# A nanobody along a strand of a DUF4288 protein

One valine distinguished this site on the DUF4288 domain-containing protein from Bacillales: it lay in a strand and hydrogen-bonded, backbone to backbone, with the starting nanobody's CDR3.

Target sequence: MKFYYEFRENEYYALVVVSVEDNDLYTKSHVKAAELYLECVGGESVAGILEEAHPILITEELAFLRVAQDKSAHDICVGDLLKQFQASTDVVLLIDGSLL

Starting nanobody: QVQLQESGGGLVQPGGSLRLSCAASGFTFSNYFMSWVRQAPGEGREWVSSINPKGGFGFYAKSVKGRFTIARDNVKNTLYLLMDSLKSDDTAVYYCAKGLSMLPGNISSWGQGTQVTVSS

Co-folded model of the target and the binder:
């Protein structure tokens, strides 16, 4: 089962997607999202990232809207962007522009 | 320290083929989107192709779709670009790039590049 998390209020913005077993609690999913944030974006620890701010669980539809509205996406055919988005899990979807 | 080293460039006639390679080290290669970006003389950098961390899905700029194939070997930490039906417009320095996200413009690190020249 896929879960989409926005890190809106941490030092750097990110949108991530993670998969957990269907019987796993959403508590495991936000920890997995913070682990991905730590690895790809930065921070001191998973606990520090989560204490700084809670990641916000959002719908798949809102996550795709965020991706489709990003400047980096406007040269990609919408069909290809959707297929890439649907094939993605356990990755960062968007990252703060200051890190680029 | 992230290191990306491209190879396999060269001079080729129009319609020819080349395979580019990129050796990666200094990060967990299998966790990241990887990209090829190119720069023609006097032009800005142009995104060519990206591939997801697991290697199951590559995506391409319109100008190369159907002619180029991106691939990765997560055991050897190597990224590939298979280029077929090469045209003079493909002449550029090709860079291997470590992506920060799914989107092709979100690049954190670059290699030194390998020259591809397509001329008769």
């Amino acid at each position: 089962m896929k879960f989409y998390y926005e890190f809106r209020e941490n030092e750097y913005y990110a949108l991530v997607v993670v998969s957990v077993e269907d019987n796993d609690l959403y508590t495991k999913s936000h920890v997995k999202a913070a682990e991905l944030y730590l690895e790809c974006v930065g921070g001191e620890s998973v606990a520090g990232i989560l204490e700084e701010a809670h990641p916000i669980l959002i719908t798949e539809e809102l996550a795709f809207l965020r991706v489709a509205q990003d400047k980096s996406a406007h040269d990609i055919c919408v069909g290809d962007l959707l297929k890439q988005f649907q094939a993605s899990t356990d990755v960062v979807l968007l990252i703060d522009g200051s890190l680029l | 320290q992230v290191q990306l080293q491209e190879s396999g460039g060269g001079l080729v006639q129009p319609g020819g083929s080349l395979r580019l390679s990129c050796a990666a080290s200094g990060f967990t290669f299998s966790n990241y989107f990887m990209s090829w970006v190119r720069q023609a003389p006097g032009e800005g950098r142009e995104w060519v192709s990206s591939i997801n961390p697991k290697g199951g899905f590559g995506f391409y700029a319109k100008s190369v779709k159907g002619r180029f194939t991106i691939a990765r070997d997560n055991v050897k930490n190597t990224l590939y670009l298979l280029m077929d039906s090469l045209k003079s417009d493909d002449t550029a320095v090709y860079y291997c790039a470590k992506g920060l996200s799914m989107l092709p413009g979100n690049i954190s690190s670059w290699g030194q590049g390998t020259q591809v020249t397509v001329s008769s």

All structures and binding effects here were computed, not measured. That valine was target Val92, and its partner was binder Met102. Each variant was made from the incumbent, the best nanobody up to that point.

## CDR3 against the strand

With phenylalanine 57 to serine and serine 101 to tyrosine, predicted recognition was poorer than in the starting design. In CDR2, Phe57 had rested against target Lys83, Gln84 and Ala87, while CDR3's Ser101 lay on the strand at Val92 and Leu94. No reliable pose emerged to show which mutation hurt.

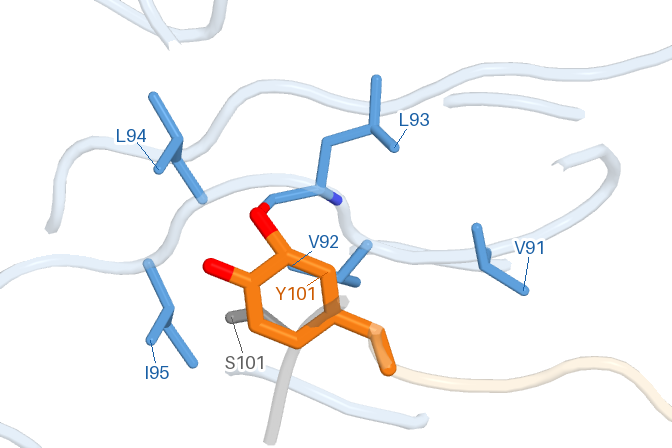
Serine 101 to tyrosine, with the old side chain gray, the new one orange and target Val91 to Ile95 blue. In every panel, a dashed line is a polar contact in that particular model; the text follows the consensus of the predictions, so the two can differ.

The form with serine 101 to isoleucine and isoleucine 107 to phenylalanine was predicted to perform worse than the incumbent. Binder Ile107 had only grazed target Leu100. Both mutations enlarged CDR3 side chains, but their placement was too uncertain to explain the loss.

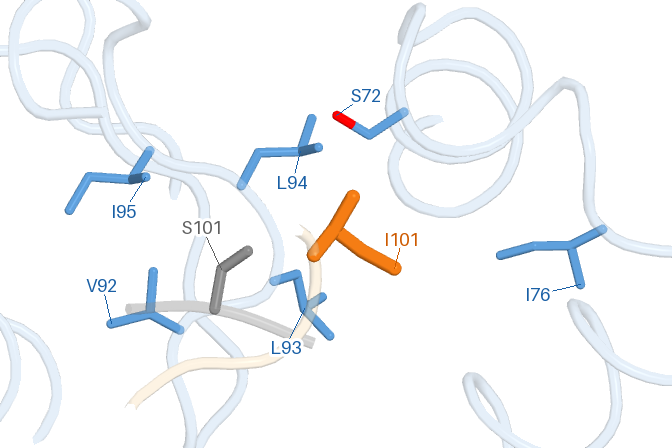
Serine 101 to isoleucine, overlaid on the earlier pose near target Val92 and Leu94.

## The hydrophobic patch between helices and strand

Checked in silico, phenylalanine 59 to glutamine, methionine 102 to asparagine and glycine 105 to serine looked like a downgrade. Met102 had nestled among target Val67, Gln84, Phe85 and Leu93, while Phe59 met target Gln84 and Gly105 skimmed Ser72. The variant had no dependable pose; a short amide plausibly suited methionine's largely nonpolar surroundings poorly.

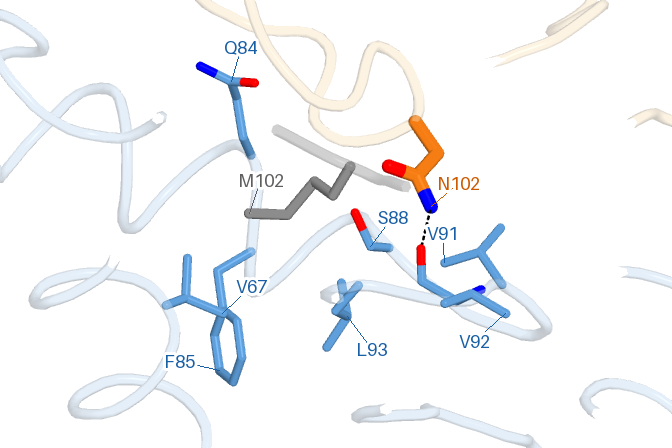
Methionine 102 to asparagine among target Val67, Gln84, Phe85 and Leu93.

Next came asparagine 31 to tyrosine, methionine 102 to glutamine and leucine 103 to glycine, which diminished predicted binding. CDR1's Asn31 had hardly reached target Glu39, whereas Leu103 had covered target Asp70, Ser72, Ala73 and Leu94. Lost hydrophobic surface in CDR3 was a likely cause, though the new contacts could not be established.

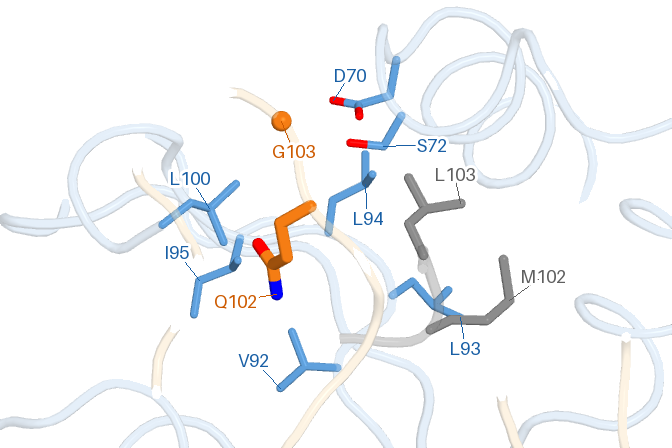
Methionine 102 to glutamine and leucine 103 to glycine, overlaid on the earlier pose near target Asp70, Val92 and Leu94.

In the variant with proline 53 to tryptophan and methionine 102 to valine, modelled recognition fell below the incumbent's. CDR2's Pro53 had sat on target Val91. With no trustworthy pose, either tryptophan's bulk or valine's short reach could have been responsible.

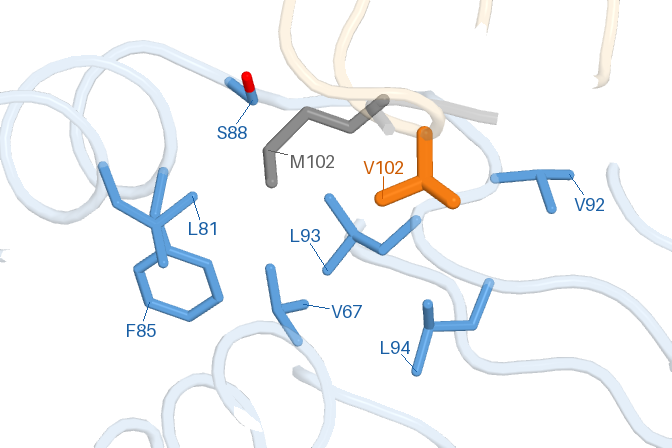
Methionine 102 to valine near target Val67, Leu81, Phe85 and Leu93.

The form carrying phenylalanine 33 to serine, phenylalanine 57 to tryptophan and leucine 100 to phenylalanine performed worse in the predictions. Binder Phe33 had contacted target Gln84 and Val91, and binder Leu100 had leaned on target Ile95. Removing one ring and adding bulk elsewhere may have spoiled the fit, but the resulting arrangement was unclear.

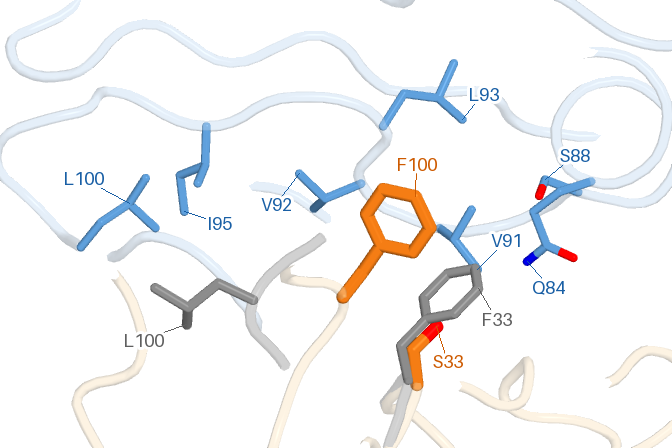
Leucine 100 to phenylalanine and phenylalanine 33 to serine, overlaid on the earlier pose near target Gln84, Val91 and Ile95.

Proline 53 to leucine, phenylalanine 57 to tryptophan and leucine 103 to valine looked, by computation, like a step down. All kept hydrophobic character, facing target Val91, the Gln84 helix and Leu94 respectively, so shape perhaps mattered too. The complex could not be modelled convincingly, and the starting design remained the incumbent.

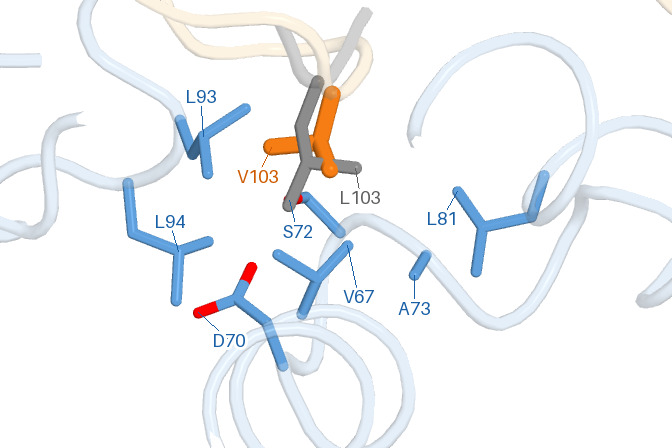
Leucine 103 to valine near target Asp70, Ala73 and Leu94.

## Around the Gln84 helix

Asparagine 52 to aspartate and glycine 55 to serine, both in CDR2, greatly enhanced predicted binding and were carried forward. Asn52 had only brushed target Gln84 and Ala87; Asp52 hydrogen-bonded to Gln84 and to Ser88, just past the helix. Ser55 grazed Ala87, where glycine had made no lasting contact. Elsewhere, binder Trp47 gained packing with target Asp75 and Ile76, and binder Lys62 with Cys77. The carboxylate, a good hydrogen-bond acceptor, may have anchored the loop, but neither mutation was tested alone.

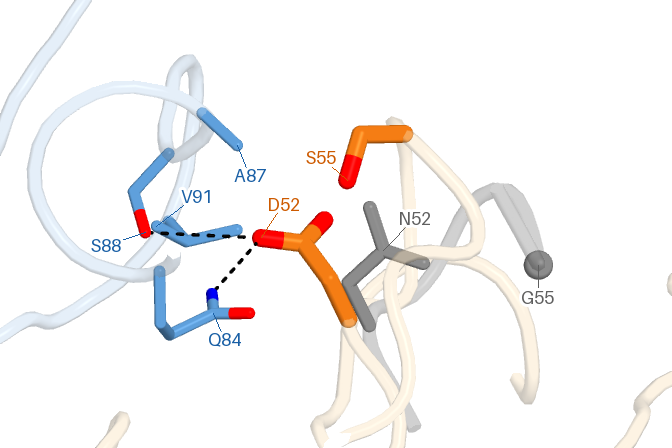
Asparagine 52 to aspartate and glycine 55 to serine beside target Gln84, Ala87 and Ser88.

With asparagine 31 to arginine, phenylalanine 57 to arginine and methionine 102 to phenylalanine, predicted recognition about equalled that of the incumbent, which stayed. Arg31 and Arg57 formed salt bridges with target Glu39 and Asp80 respectively, and Phe102 extended its packing to target Val67, Ile76 and Leu81. However, Arg57 approached the target's positive Lys83, and the hydrogen bonds to Val92 and Ser88 disappeared. Gains and losses apparently cancelled.

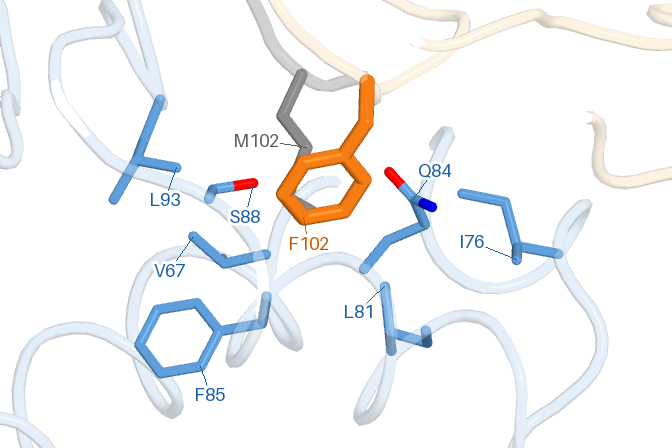
Methionine 102 to phenylalanine among target Val67, Ile76, Leu81 and Phe85.

The form with phenylalanine 33 to methionine, phenylalanine 57 to tyrosine and methionine 102 to tyrosine was predicted to perform far worse. The original side chains had met target Val91, Lys83 and Phe85 respectively, among others. No credible pose was found, but burying a hydroxyl at binder position 102 could have been costly.

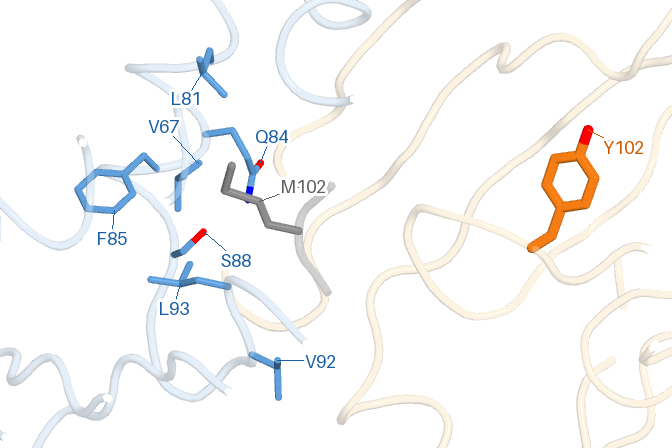
Methionine 102 to tyrosine, overlaid on the earlier pose near target Leu81, Phe85 and Leu93.

In silico, leucine 100 to asparagine, methionine 102 to tyrosine and asparagine 106 to leucine looked like a large downgrade. Binder Leu100 had touched target Ile95 and Leu99, and Asn106 had touched target Ile95 and Leu100. The pose was again uncertain. Tyrosine's recurrence at 102 made it suspect, without isolating it.

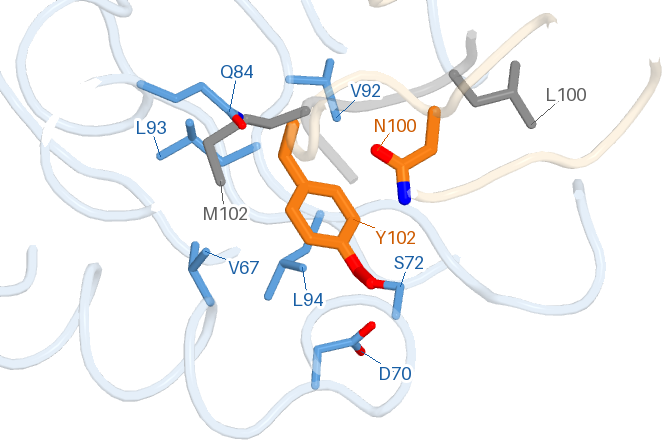
Methionine 102 to tyrosine and leucine 100 to asparagine near target Val67, Val92 and Leu93.

Aspartate 52 back to asparagine, with proline 53 to leucine, sharply diminished computed binding. Asp52 had bonded to target Gln84 and Ser88 while Pro53 rested on Val91. Losing proline's rigidity may have unsettled CDR2, though there was no firm structure to confirm it.

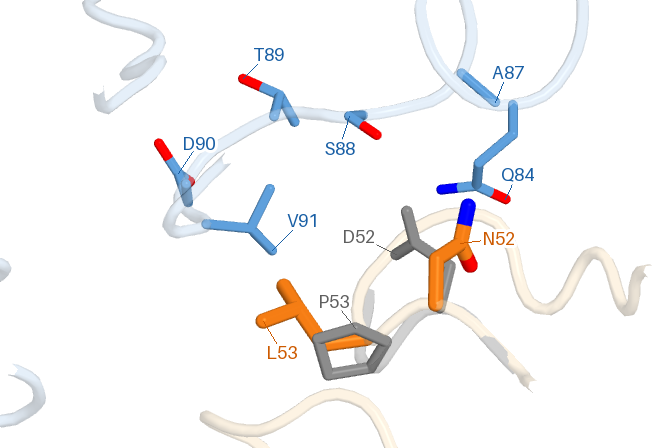
Aspartate 52 to asparagine and proline 53 to leucine, overlaid on the earlier pose near target Gln84, Ser88 and Val91.

## Asp70 and the two ends of the strand

In the variant with aspartate 52 to asparagine and asparagine 106 to histidine, predicted recognition was roughly unchanged, and neither mutation was kept. Asn52 retained the bond to target Ser88 but not Gln84. His106 added a hydrogen bond to target Asp70 and packing with Leu94, possibly compensating. Tolerance of Asn52 here suggested that Leu53 had contributed to the preceding loss.

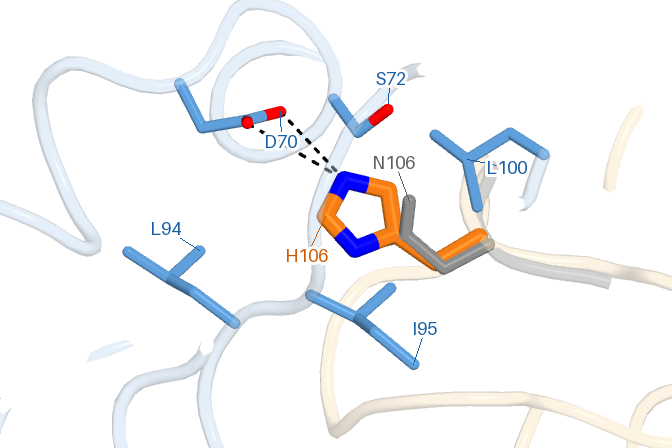
Asparagine 106 to histidine near target Asp70, Leu94, Ile95 and Leu100.

The form with asparagine 31 to arginine, tyrosine 32 to valine and serine 101 to arginine fared worse than the incumbent in the modelling. Arg101 gained a salt bridge to target Asp70 and a hydrogen bond to Ser72, but Arg31 scarcely reached Glu39. Val32 gave up tyrosine's bond to the target Glu39 backbone and its packing with Cys40, and CDR3 lost some contact with target Ile95 and Leu99. Those losses probably outweighed the gains.

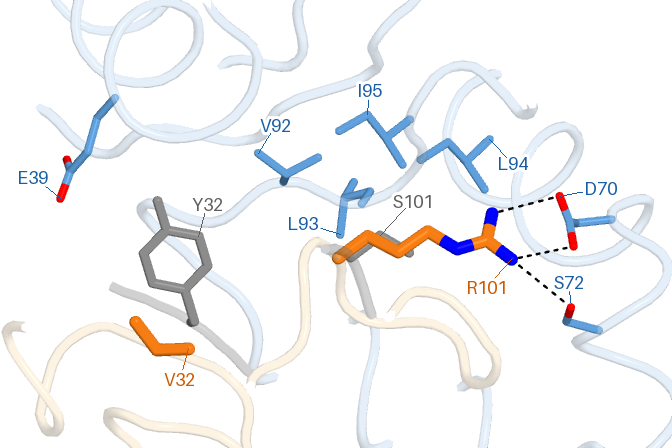
Serine 101 to arginine and tyrosine 32 to valine with target Glu39, Asp70 and Ser72.

Proline 53 to glycine with phenylalanine 57 to tyrosine looked like a downgrade when computed. Tyr57 still covered target Lys83 and Gln84 and added Ala87, but Gly53 let go of Val91. Binder Asp52 lost its bond to Gln84, and Trp47 its packing, consistent with a looser CDR2.

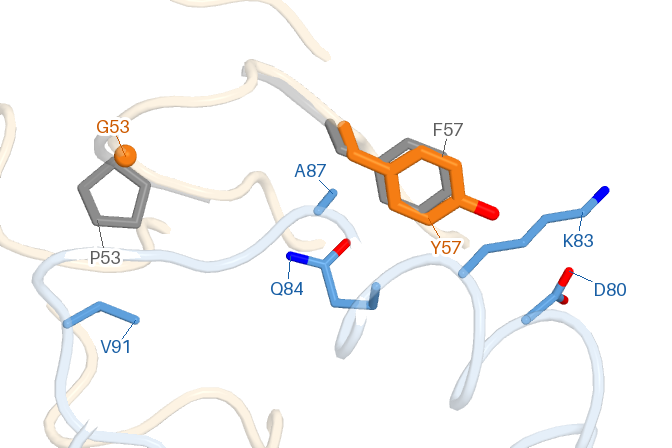
Phenylalanine 57 to tyrosine and proline 53 to glycine near target Lys83, Gln84 and Val91.

## The CDR3 tip and the Val67 face

Leucine 103 to methionine was combined with asparagine 106 to histidine, and predicted binding rose greatly, making this the incumbent. Met103 kept leucine's contacts with target Asp70, Ala73 and Leu94, and its longer, flexible chain also reached Val67 and Leu81. His106 hydrogen-bonded to target Asp70 and the Ile95 backbone, and binder Gly105 to Ser72, although Asp52 lost its bond to target Ser88. Histidine had previously only broken even alongside Asn52, so the gain could have reflected Met103, histidine with Asp52 retained, or both.

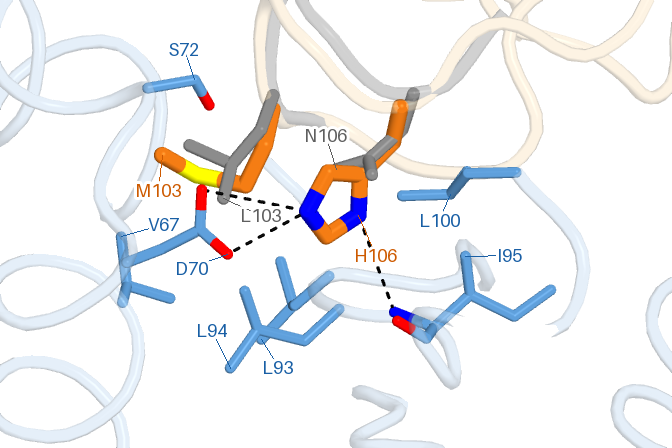
Leucine 103 to methionine and asparagine 106 to histidine near target Val67, Asp70, Leu94 and Ile95.

With phenylalanine 57 to aspartate, glycine 99 to leucine and methionine 102 to leucine, predicted recognition improved over the incumbent, and all three were kept. Leu102 preserved the backbone bond to target Val92 and packing with Gln84 and Leu93, but no longer reached Val67 or Phe85. Asp57 merely skimmed target Gln84, where the ring had packed, and binder position 99 made no persistent contact before or after. Asp52 regained target Ser88 while other contacts lapsed, so the interface did not clearly explain the gain.

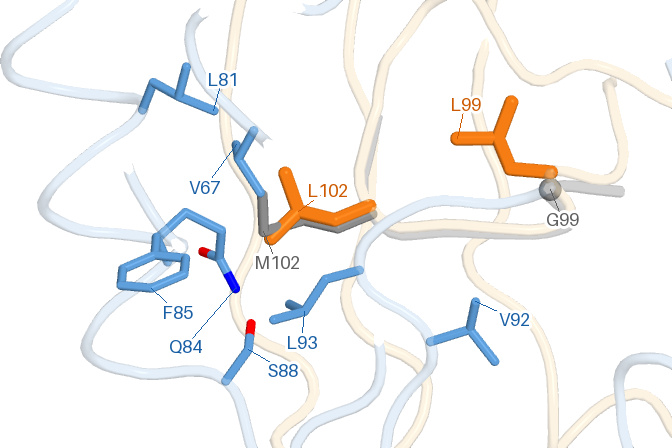
Methionine 102 to leucine and glycine 99 to leucine, with target Gln84, Val92 and Leu93.

## The whole interface

That variant was the best overall, predicted to bind far better than the start. It carried Asp52, Ser55, Asp57, Leu99, Leu102, Met103 and His106.

Final nanobody: QVQLQESGGGLVQPGGSLRLSCAASGFTFSNYFMSWVRQAPGEGREWVSSIDPKSGDGFYAKSVKGRFTIARDNVKNTLYLLMDSLKSDDTAVYYCAKLLSLMPGHISSWGQGTQVTVSS

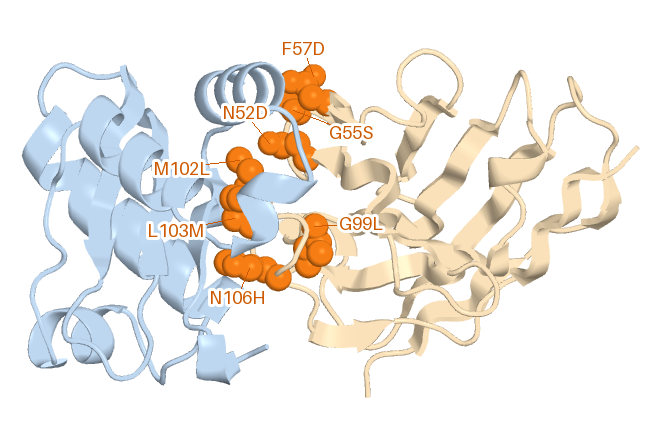
The final complex, with the target pale blue, the binder pale orange and side chains that differ from the start as orange spheres.

The predictions favored a CDR3 lying along the target strand, with leucine at 100, a small serine at 101 and a nonpolar residue at 102 whose backbone bonded to target Val92. They also favored a long, flexible hydrophobic side chain at 103, together with a histidine at 106 that reached target Asp70. Outside CDR3, the preferred binder had Asp52 bonding to target Gln84 and Ser88, Pro53 and Phe33 on target Val91, and Tyr32 against target Glu39 and Cys40. Position 57 did not need a ring.

The predictions argued against polar side chains at 102, bulk at 101, a shorter residue at 103, and replacing Pro53 or Tyr32, although each of those changes was seen only alongside other mutations.